A phenylalanine on a β-strand is the landmark of this site, the one aromatic ring amid a patch of aliphatic side chains where a sheet meets a pair of helices. The target is a bacterial TfoX family protein, possibly a single domain of it, and the binder is a 70-residue minibinder. All the structures and binding effects here are calculated, and none is measured.

Target: MEQLGRVVTGTIRSRRMFGGVGVYAGERGFALIDDDIIYLKADDLTVPAFEAEGLPPFRPFGEGTKPMKYYTVPVEWLDDVELLGPWAARALEAADRGKKRRAKGRRRGAF

Starting binder: SKSYSKKEILEIAPALASLIVLLYVLRLEKVLKKENDPKEVERKVKKLKKKMERRLEKAESVFKSLLNQQ

Here is the predicted structure of the unmutated complex.
């Protein structure tokens, strides 16, 4: 019981983004909370899994606009971490791939 | 497969705990903004903290069980 709480306080941080709050594990932004809705980070490799499950994408600028690569998960999944765990893992992996892509893009754009 | 390595459990568990904590921090912020009565604030804060703690305890129990299966 104590061990989980201690780990959380040592490694987790947040930032404001798109009117909501970005959730970080270390340097990995893997989730977003906006208006009591939880979204998990996705990328081109994981989007098909979210869509196959029927999970809606995040559209911060309204219907008819391009969605962000964040996908809604039901709050009730917090009561079933065996279910939620693989999705959290996908989100962490997507965050890692995004860091690698930004590093490559920065090298090409740096003088 | 659905099995987790020990390393994966140790990464996923704190990430999910942080998600739970931050969800409830944001819910608590809404209570503080909307409610002016100190007794109602105290009641609603206690209720939300109990709900958060129960979710964290349930998650911890599951991850401890998964670690013991390694």
């Amino acid at each position: 019981m104590e061990q989980l709480g201690r780990v959380v306080t040592g490694t987790i941080r947040s930032r404001r983004m798109f009117g909501g709050v970005g959730v970080y594990a270390g340097e990995r932004g893997f989730a977003l909370i906006d208006d009591d809705i939880i979204y998990l980070k996705a990328d081109d490799l994981t989007v098909p899994a979210f869509e196959a499950e029927g999970l809606p994408p995040f559209r911060p600028f309204g219907e008819g606009t391009k969605p962000m690569k964040y996908y809604t998960v039901p709050v009730e999944w917090l009561d079933d971490v065996e279910l939620l765990g693989p999705w959290a893992a996908r989100a962490l992996e997507a965050a890692d791939r995004g860091k690698k892509r930004r590093a490559k893009g920065r090298r090409r754009g740096a003088f | 497969s659905k099995s987790y390595s020990k390393k994966e459990i140790l990464e996923i568990a704190p990430a999910l705990a942080s998600l739970i904590v931050l969800l409830y921090v944001l819910r608590l912020e809404k209570v503080l903004k909307k409610e002016n009565d100190p007794k109602e604030v105290e009641r609603k804060v206690k209720k939300l903290k109990k709900k958060m703690e129960r979710r964290l305890e349930k998650a911890e129990s599951v991850f401890k069980s998964l670690l013991n299966q390694q």

That phenylalanine is the target's F30. The binder lays its first helix across the patch, with A15 against the ring and L16, L19, L22, L23 and L26 on the surrounding hydrophobic surface. Its second helix meets the target from L78 to E82. Around the edge, binder E11, R27, K30 and R55 form salt bridges with target R28, D36, D35 and D79, respectively. Each round mutates the best design so far, and its mutations are kept only if they improve on it.

Round 1 changes L to Y at position 19 and K to R at position 30, and is predicted to impair binding severely. Binder L19 sits against target I33, I38 and L78, while K30 pairs with target D35. The mutant cannot be placed reliably, so its contacts are unknown. Arginine keeps the charge, which makes a bulky, polar-tipped ring in the hydrophobic center the likelier culprit.

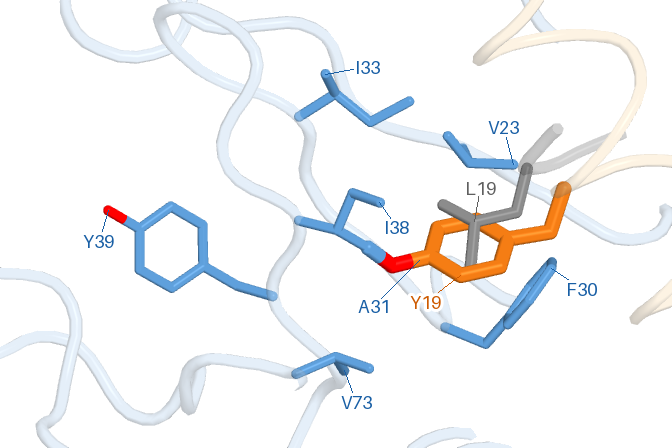
L to Y at position 19 near target F30, I33 and I38, with the old side chain gray, the new one orange and target residues blue. Only one of the repeated predictions is pictured each time, with dashes for its possible hydrogen bonds; the discussion ignores those that don't recur across predictions.

In round 2, E to Y at position 11 and E to P at position 57 are predicted to impair binding. The tyrosine rests on target T11 and R28, but gives up the glutamate's salt bridge to that arginine. Position 57 has no lasting contact either way, though proline could disturb the second helix.

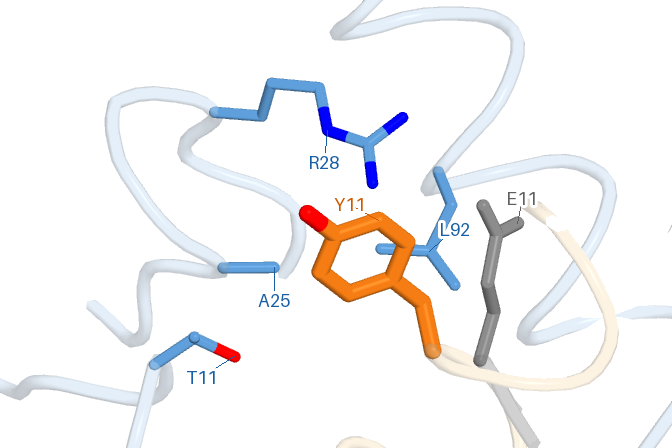
E to Y at position 11, with target T11 and R28.

Round 3 brings Y to F at position 4 and E to N at position 60, which are predicted to improve binding. From its loop, the phenylalanine covers target G85 and P86 just as the tyrosine does, and position 60 stays off the interface. Dropping a hydroxyl may suit this nonpolar spot, but the contacts do not explain the gain. Both mutations enter the best design so far.

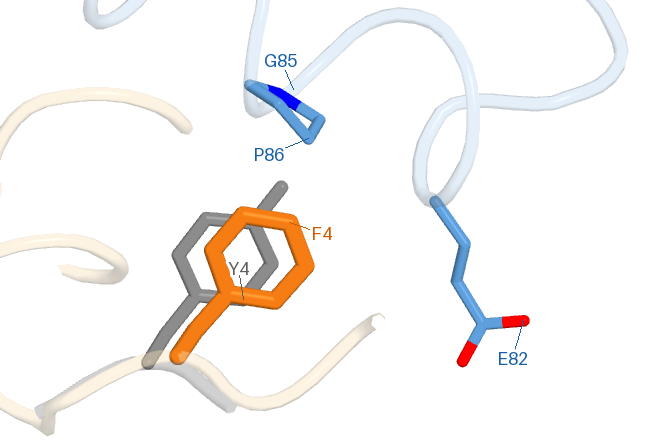
Y to F at position 4, with target G85 and P86.

F to H at position 4 and L to V at position 66 follow in round 4, and are predicted to impair binding. The more polar histidine leaves target G85 and P86, and the shorter valine no longer reaches target E82. The bridge from binder E11 to target R28 also goes. This end of the interface seems to loosen on both sides.

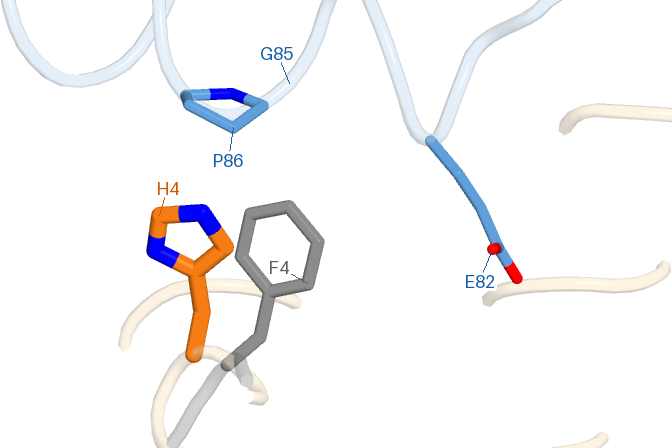
F to H at position 4, with target E82, G85 and P86.

Round 5 pairs L to F at position 28 with A to E at position 59, and is predicted to impair binding sharply. Binder L28 only grazes target M1, but A59 sits on target V81, and neither replacement holds a contact. The binder shifts, taking L16 off target V81 and I20 off target L78. A carboxylate pressed toward a valine is a plausible cause.

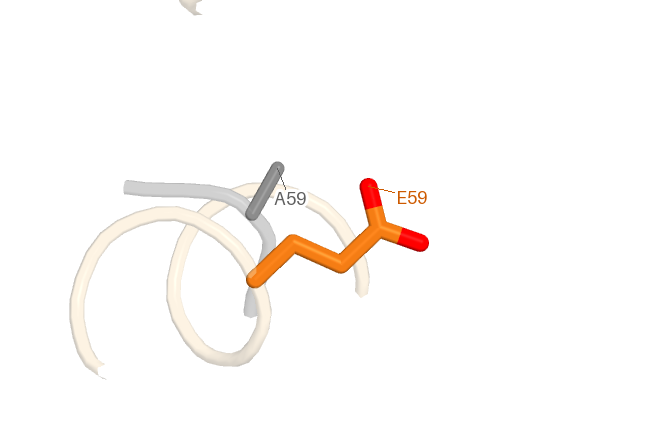
A to E at position 59, with the old binder overlaid on the new pose and no target residue near enough to draw.

With S to Q at position 18 and R to E at position 55, round 6 is predicted to impair binding. The glutamine moves from target I12 to V8. More tellingly, binder R55 lies along target L78 and pairs with D79, whereas the glutamate puts a negative charge beside that aspartate. Attraction probably becomes repulsion.

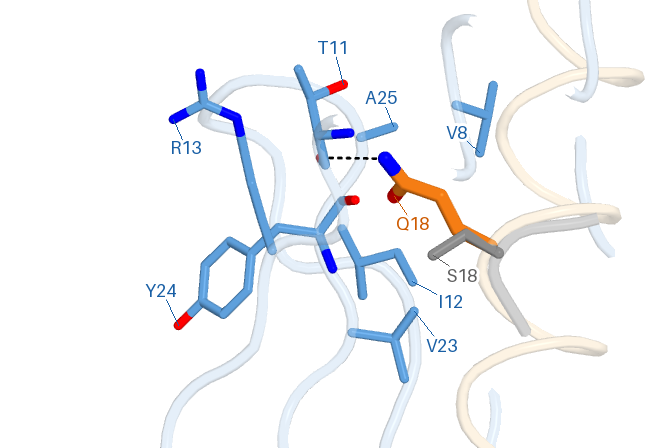
S to Q at position 18, with target V8 and I12.

Round 7, L to A at position 22 with K to S at position 58, is predicted to leave binding about the same. Alanine gives up the leucine's packing on target S14 and V23, merely brushing V23 and I33. Serine loses the lysine's hydrogen bond to the backbone of target D79. Both interactions look useful in the structure, yet appear dispensable.

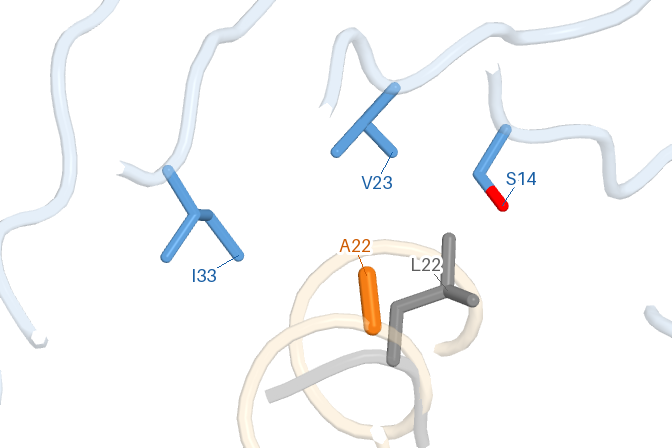
L to A at position 22, with target S14, V23 and I33.

Round 8 makes E to H at position 11 and L to W at position 23, a pair predicted to impair binding greatly. Histidine abandons the bridge to target R28 and just skims L92. Tryptophan extends the leucine's contact with target I33 to I38, V75 and L78. Touching more residues does not rescue the design: the indole may crowd the site, the lost charge may matter, or both.

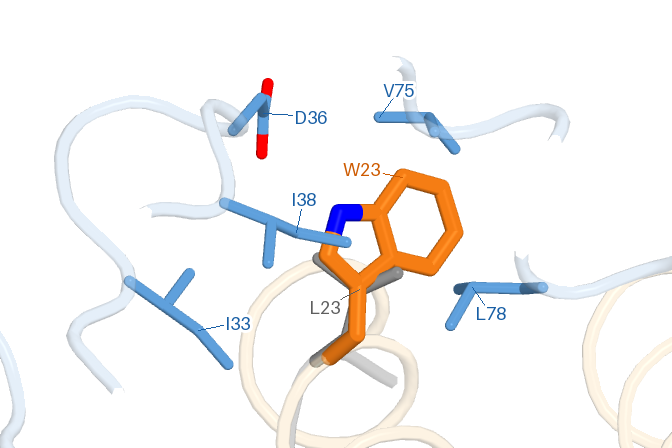
L to W at position 23, with target I33, I38, V75 and L78.

For E to D at position 11 and V to I at position 21, in round 9, predicted binding is essentially unchanged. Aspartate still pairs with target R28, and the branched side chain at 21 trades target V8 for I12. Beside the tyrosine and histidine results, this suggests that charge matters more than length at position 11.

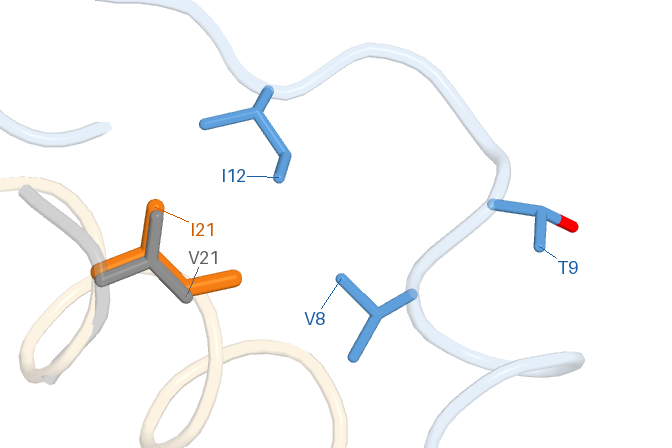
V to I at position 21, with target V8, T9 and I12.

Round 10 tries S to A at position 18 and K to N at position 58, with no appreciable effect on predicted binding. Alanine sits on target I12 as serine does, so the hydroxyl seems unnecessary. Asparagine keeps only a glancing contact with target D79, again suggesting that the lysine's hydrogen bond contributes little.

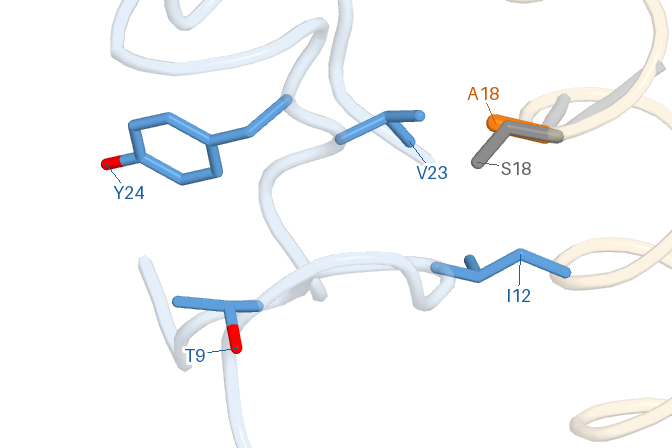
S to A at position 18, with target I12 and V23.

In round 11, A to F at position 15 and V to A at position 21 are predicted to impair binding heavily. The new ring stays on target F30 and reaches L92, while the alanine at 21 loses target V8. Binder L19 comes off target I38, and L22 off target S14. A large ring in an alanine's space may wedge the helix away, though the trimmed valine could share the blame.

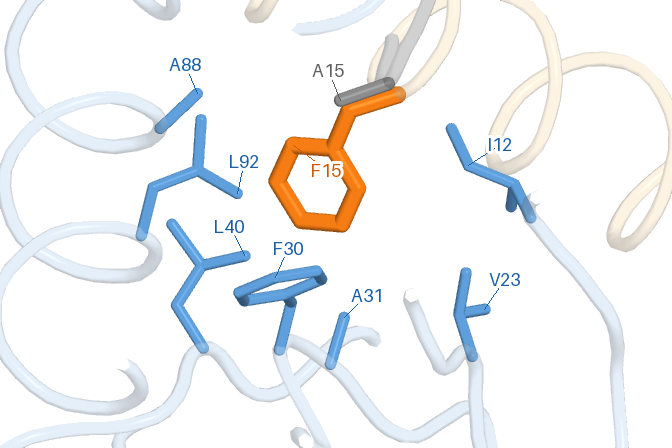
A to F at position 15, with target F30, A88 and L92.

Round 12 combines I to Y at position 12 with L to Y at position 22, and is predicted to impair binding drastically. Binder Y12 keeps the isoleucine's contacts with target G85 and A89, while Y22 keeps target S14 but loses V23. Between them, binder L19 slides from target I33 and I38 toward F30, as though the rings disturb the seating of the helix.

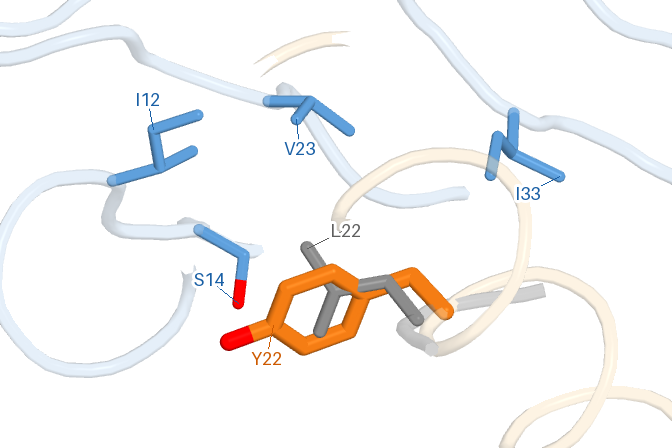
L to Y at position 22, with target S14, V23 and I33.

I to Y at position 12 returns in round 13, now with L to I at position 66, and is predicted to impair binding. This tyrosine moves off target G85 onto A89 and L92, and the isoleucine at 66 loses target E82. Binder L19 again leaves target I33 and I38. The repetition hints that tyrosine fits poorly at 12, although it is never tested alone.

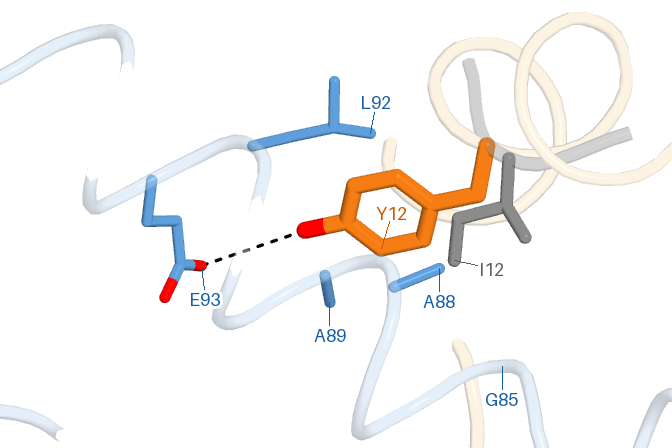
I to Y at position 12, with target G85, A89 and L92.

Round 14 changes L to M at position 19 and L to R at position 23, which is predicted to impair binding. Methionine touches target F30, I38 and L78, while arginine lies over target I38 and V75 and pairs with D36. Both leucines rest on target I33 and neither replacement does, so the new salt bridge may be poor payment for that hydrophobic cover.

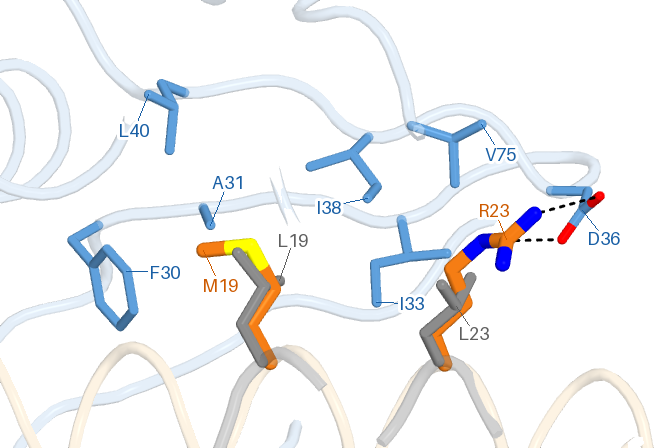
L to M at position 19 and L to R at position 23, with target I33, D36 and I38.

The mutations of round 15, L to P at position 28 and R to M at position 55, are predicted to impair binding profoundly. No trustworthy model of the complex emerges. Binder L28 hardly meets the target, but proline there could break the main binding helix, and methionine cannot replace the arginine's bridge to target D79.

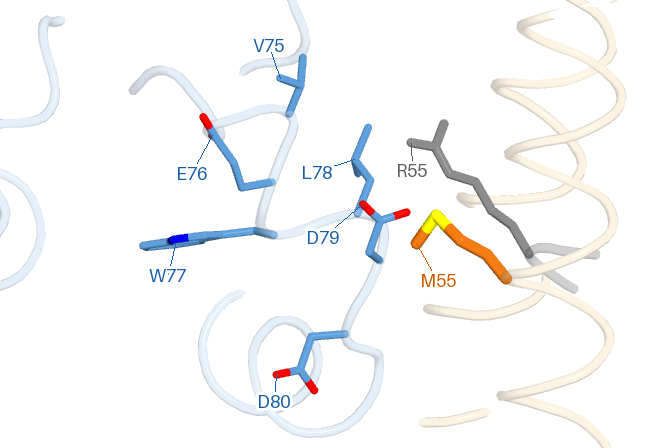
R to M at position 55, with target L78 and D79.

Round 16 swaps R to K at position 27 and K to R at position 58, and predicted binding holds steady. Lysine preserves both the packing and the salt bridge with target D36. Arginine lies against target D79 in place of the backbone hydrogen bond. Either basic side chain seems to serve along this acidic edge.

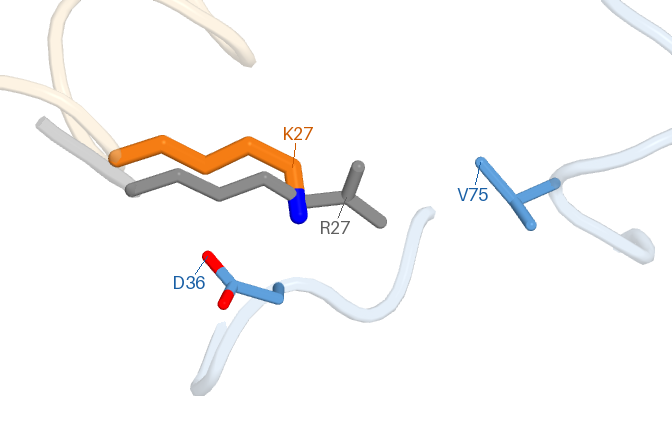
R to K at position 27, with target D36 and V75.

A to G at position 59 and V to F at position 62, in round 17, make little difference to predicted binding. Glycine all but lets go of target V81, while phenylalanine covers target V81 and E82 as the valine does. There appears to be room for a ring here, although a gain and a loss could be cancelling.

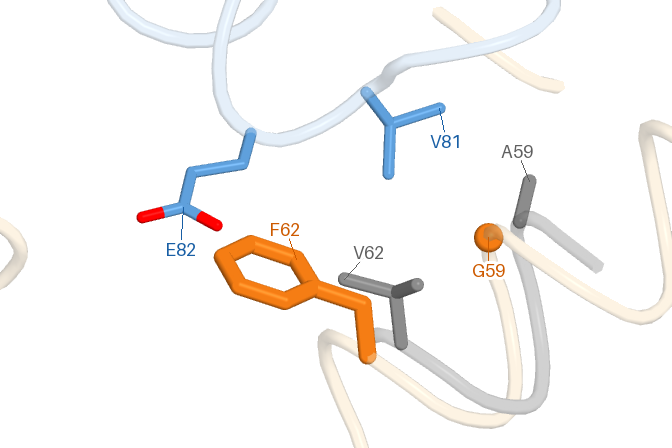
A to G at position 59 and V to F at position 62, with target V81 and E82.

Round 18 introduces P to E at position 14 and K to N at position 58, and is predicted to improve binding. The proline has no stable contact, whereas the glutamate rests on target A25. Asparagine only brushes target D79 and V81. Binder L19 gains target V23 and F30 and releases I38, but similar shifts occur in poorer designs. Since N58 brings no gain in round 10, position 14 is the likelier source, perhaps because removing proline also regularizes the helix. Both mutations are kept.

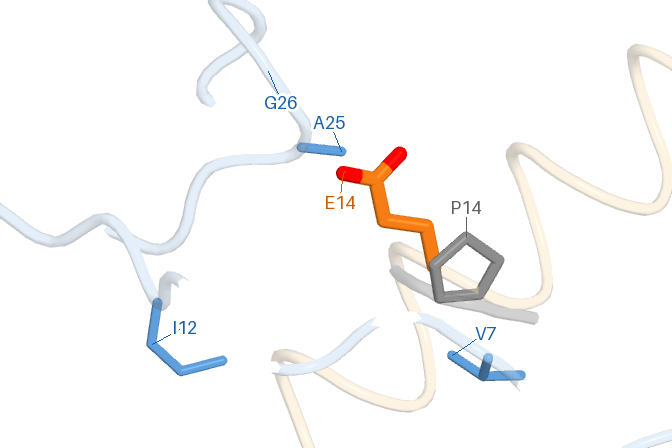
P to E at position 14, with target A25 and G26.

This is the best design overall, carrying F4, E14, N58 and N60. It is predicted to bind far better than the starting binder, and its interface is modelled with confidence.

Final binder: SKSFSKKEILEIAEALASLIVLLYVLRLEKVLKKENDPKEVERKVKKLKKKMERRLENANSVFKSLLNQQ

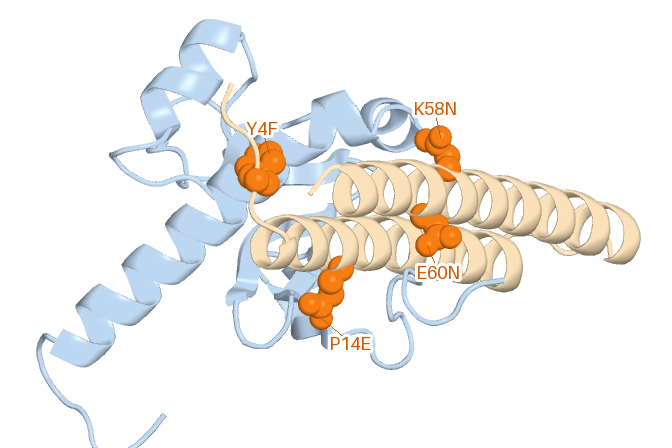
The whole final complex, with the target pale blue, the binder pale orange and the side chains that differ from the start as orange spheres.

The predictions favor a helix that presents modest hydrophobic side chains to this target. That means isoleucine at binder position 12 over target G85 and A89, alanine at 15 against target F30, and leucine at 19 and 23 on target I33. Binder L16, I20, L26 and F63 add to the packing but are untested. Phenylalanine suits position 4 by target P86, and glutamate is preferred to proline at 14. At the rim, the predictions favor an acid at binder position 11 for target R28, arginine at 55 for target D79, and bases at 27 and 30 for target D35 and D36. Position 58 is permissive, 18 and 22 tolerate alanine, and 62 accepts a ring.

Because the mutations come in pairs, the warnings are inferences. The predictions argue against aromatic side chains at binder positions 12, 15, 19, 22 and 23, acids facing target D79 or V81, shorter or β-branched replacements for binder L66, and new prolines within either helix.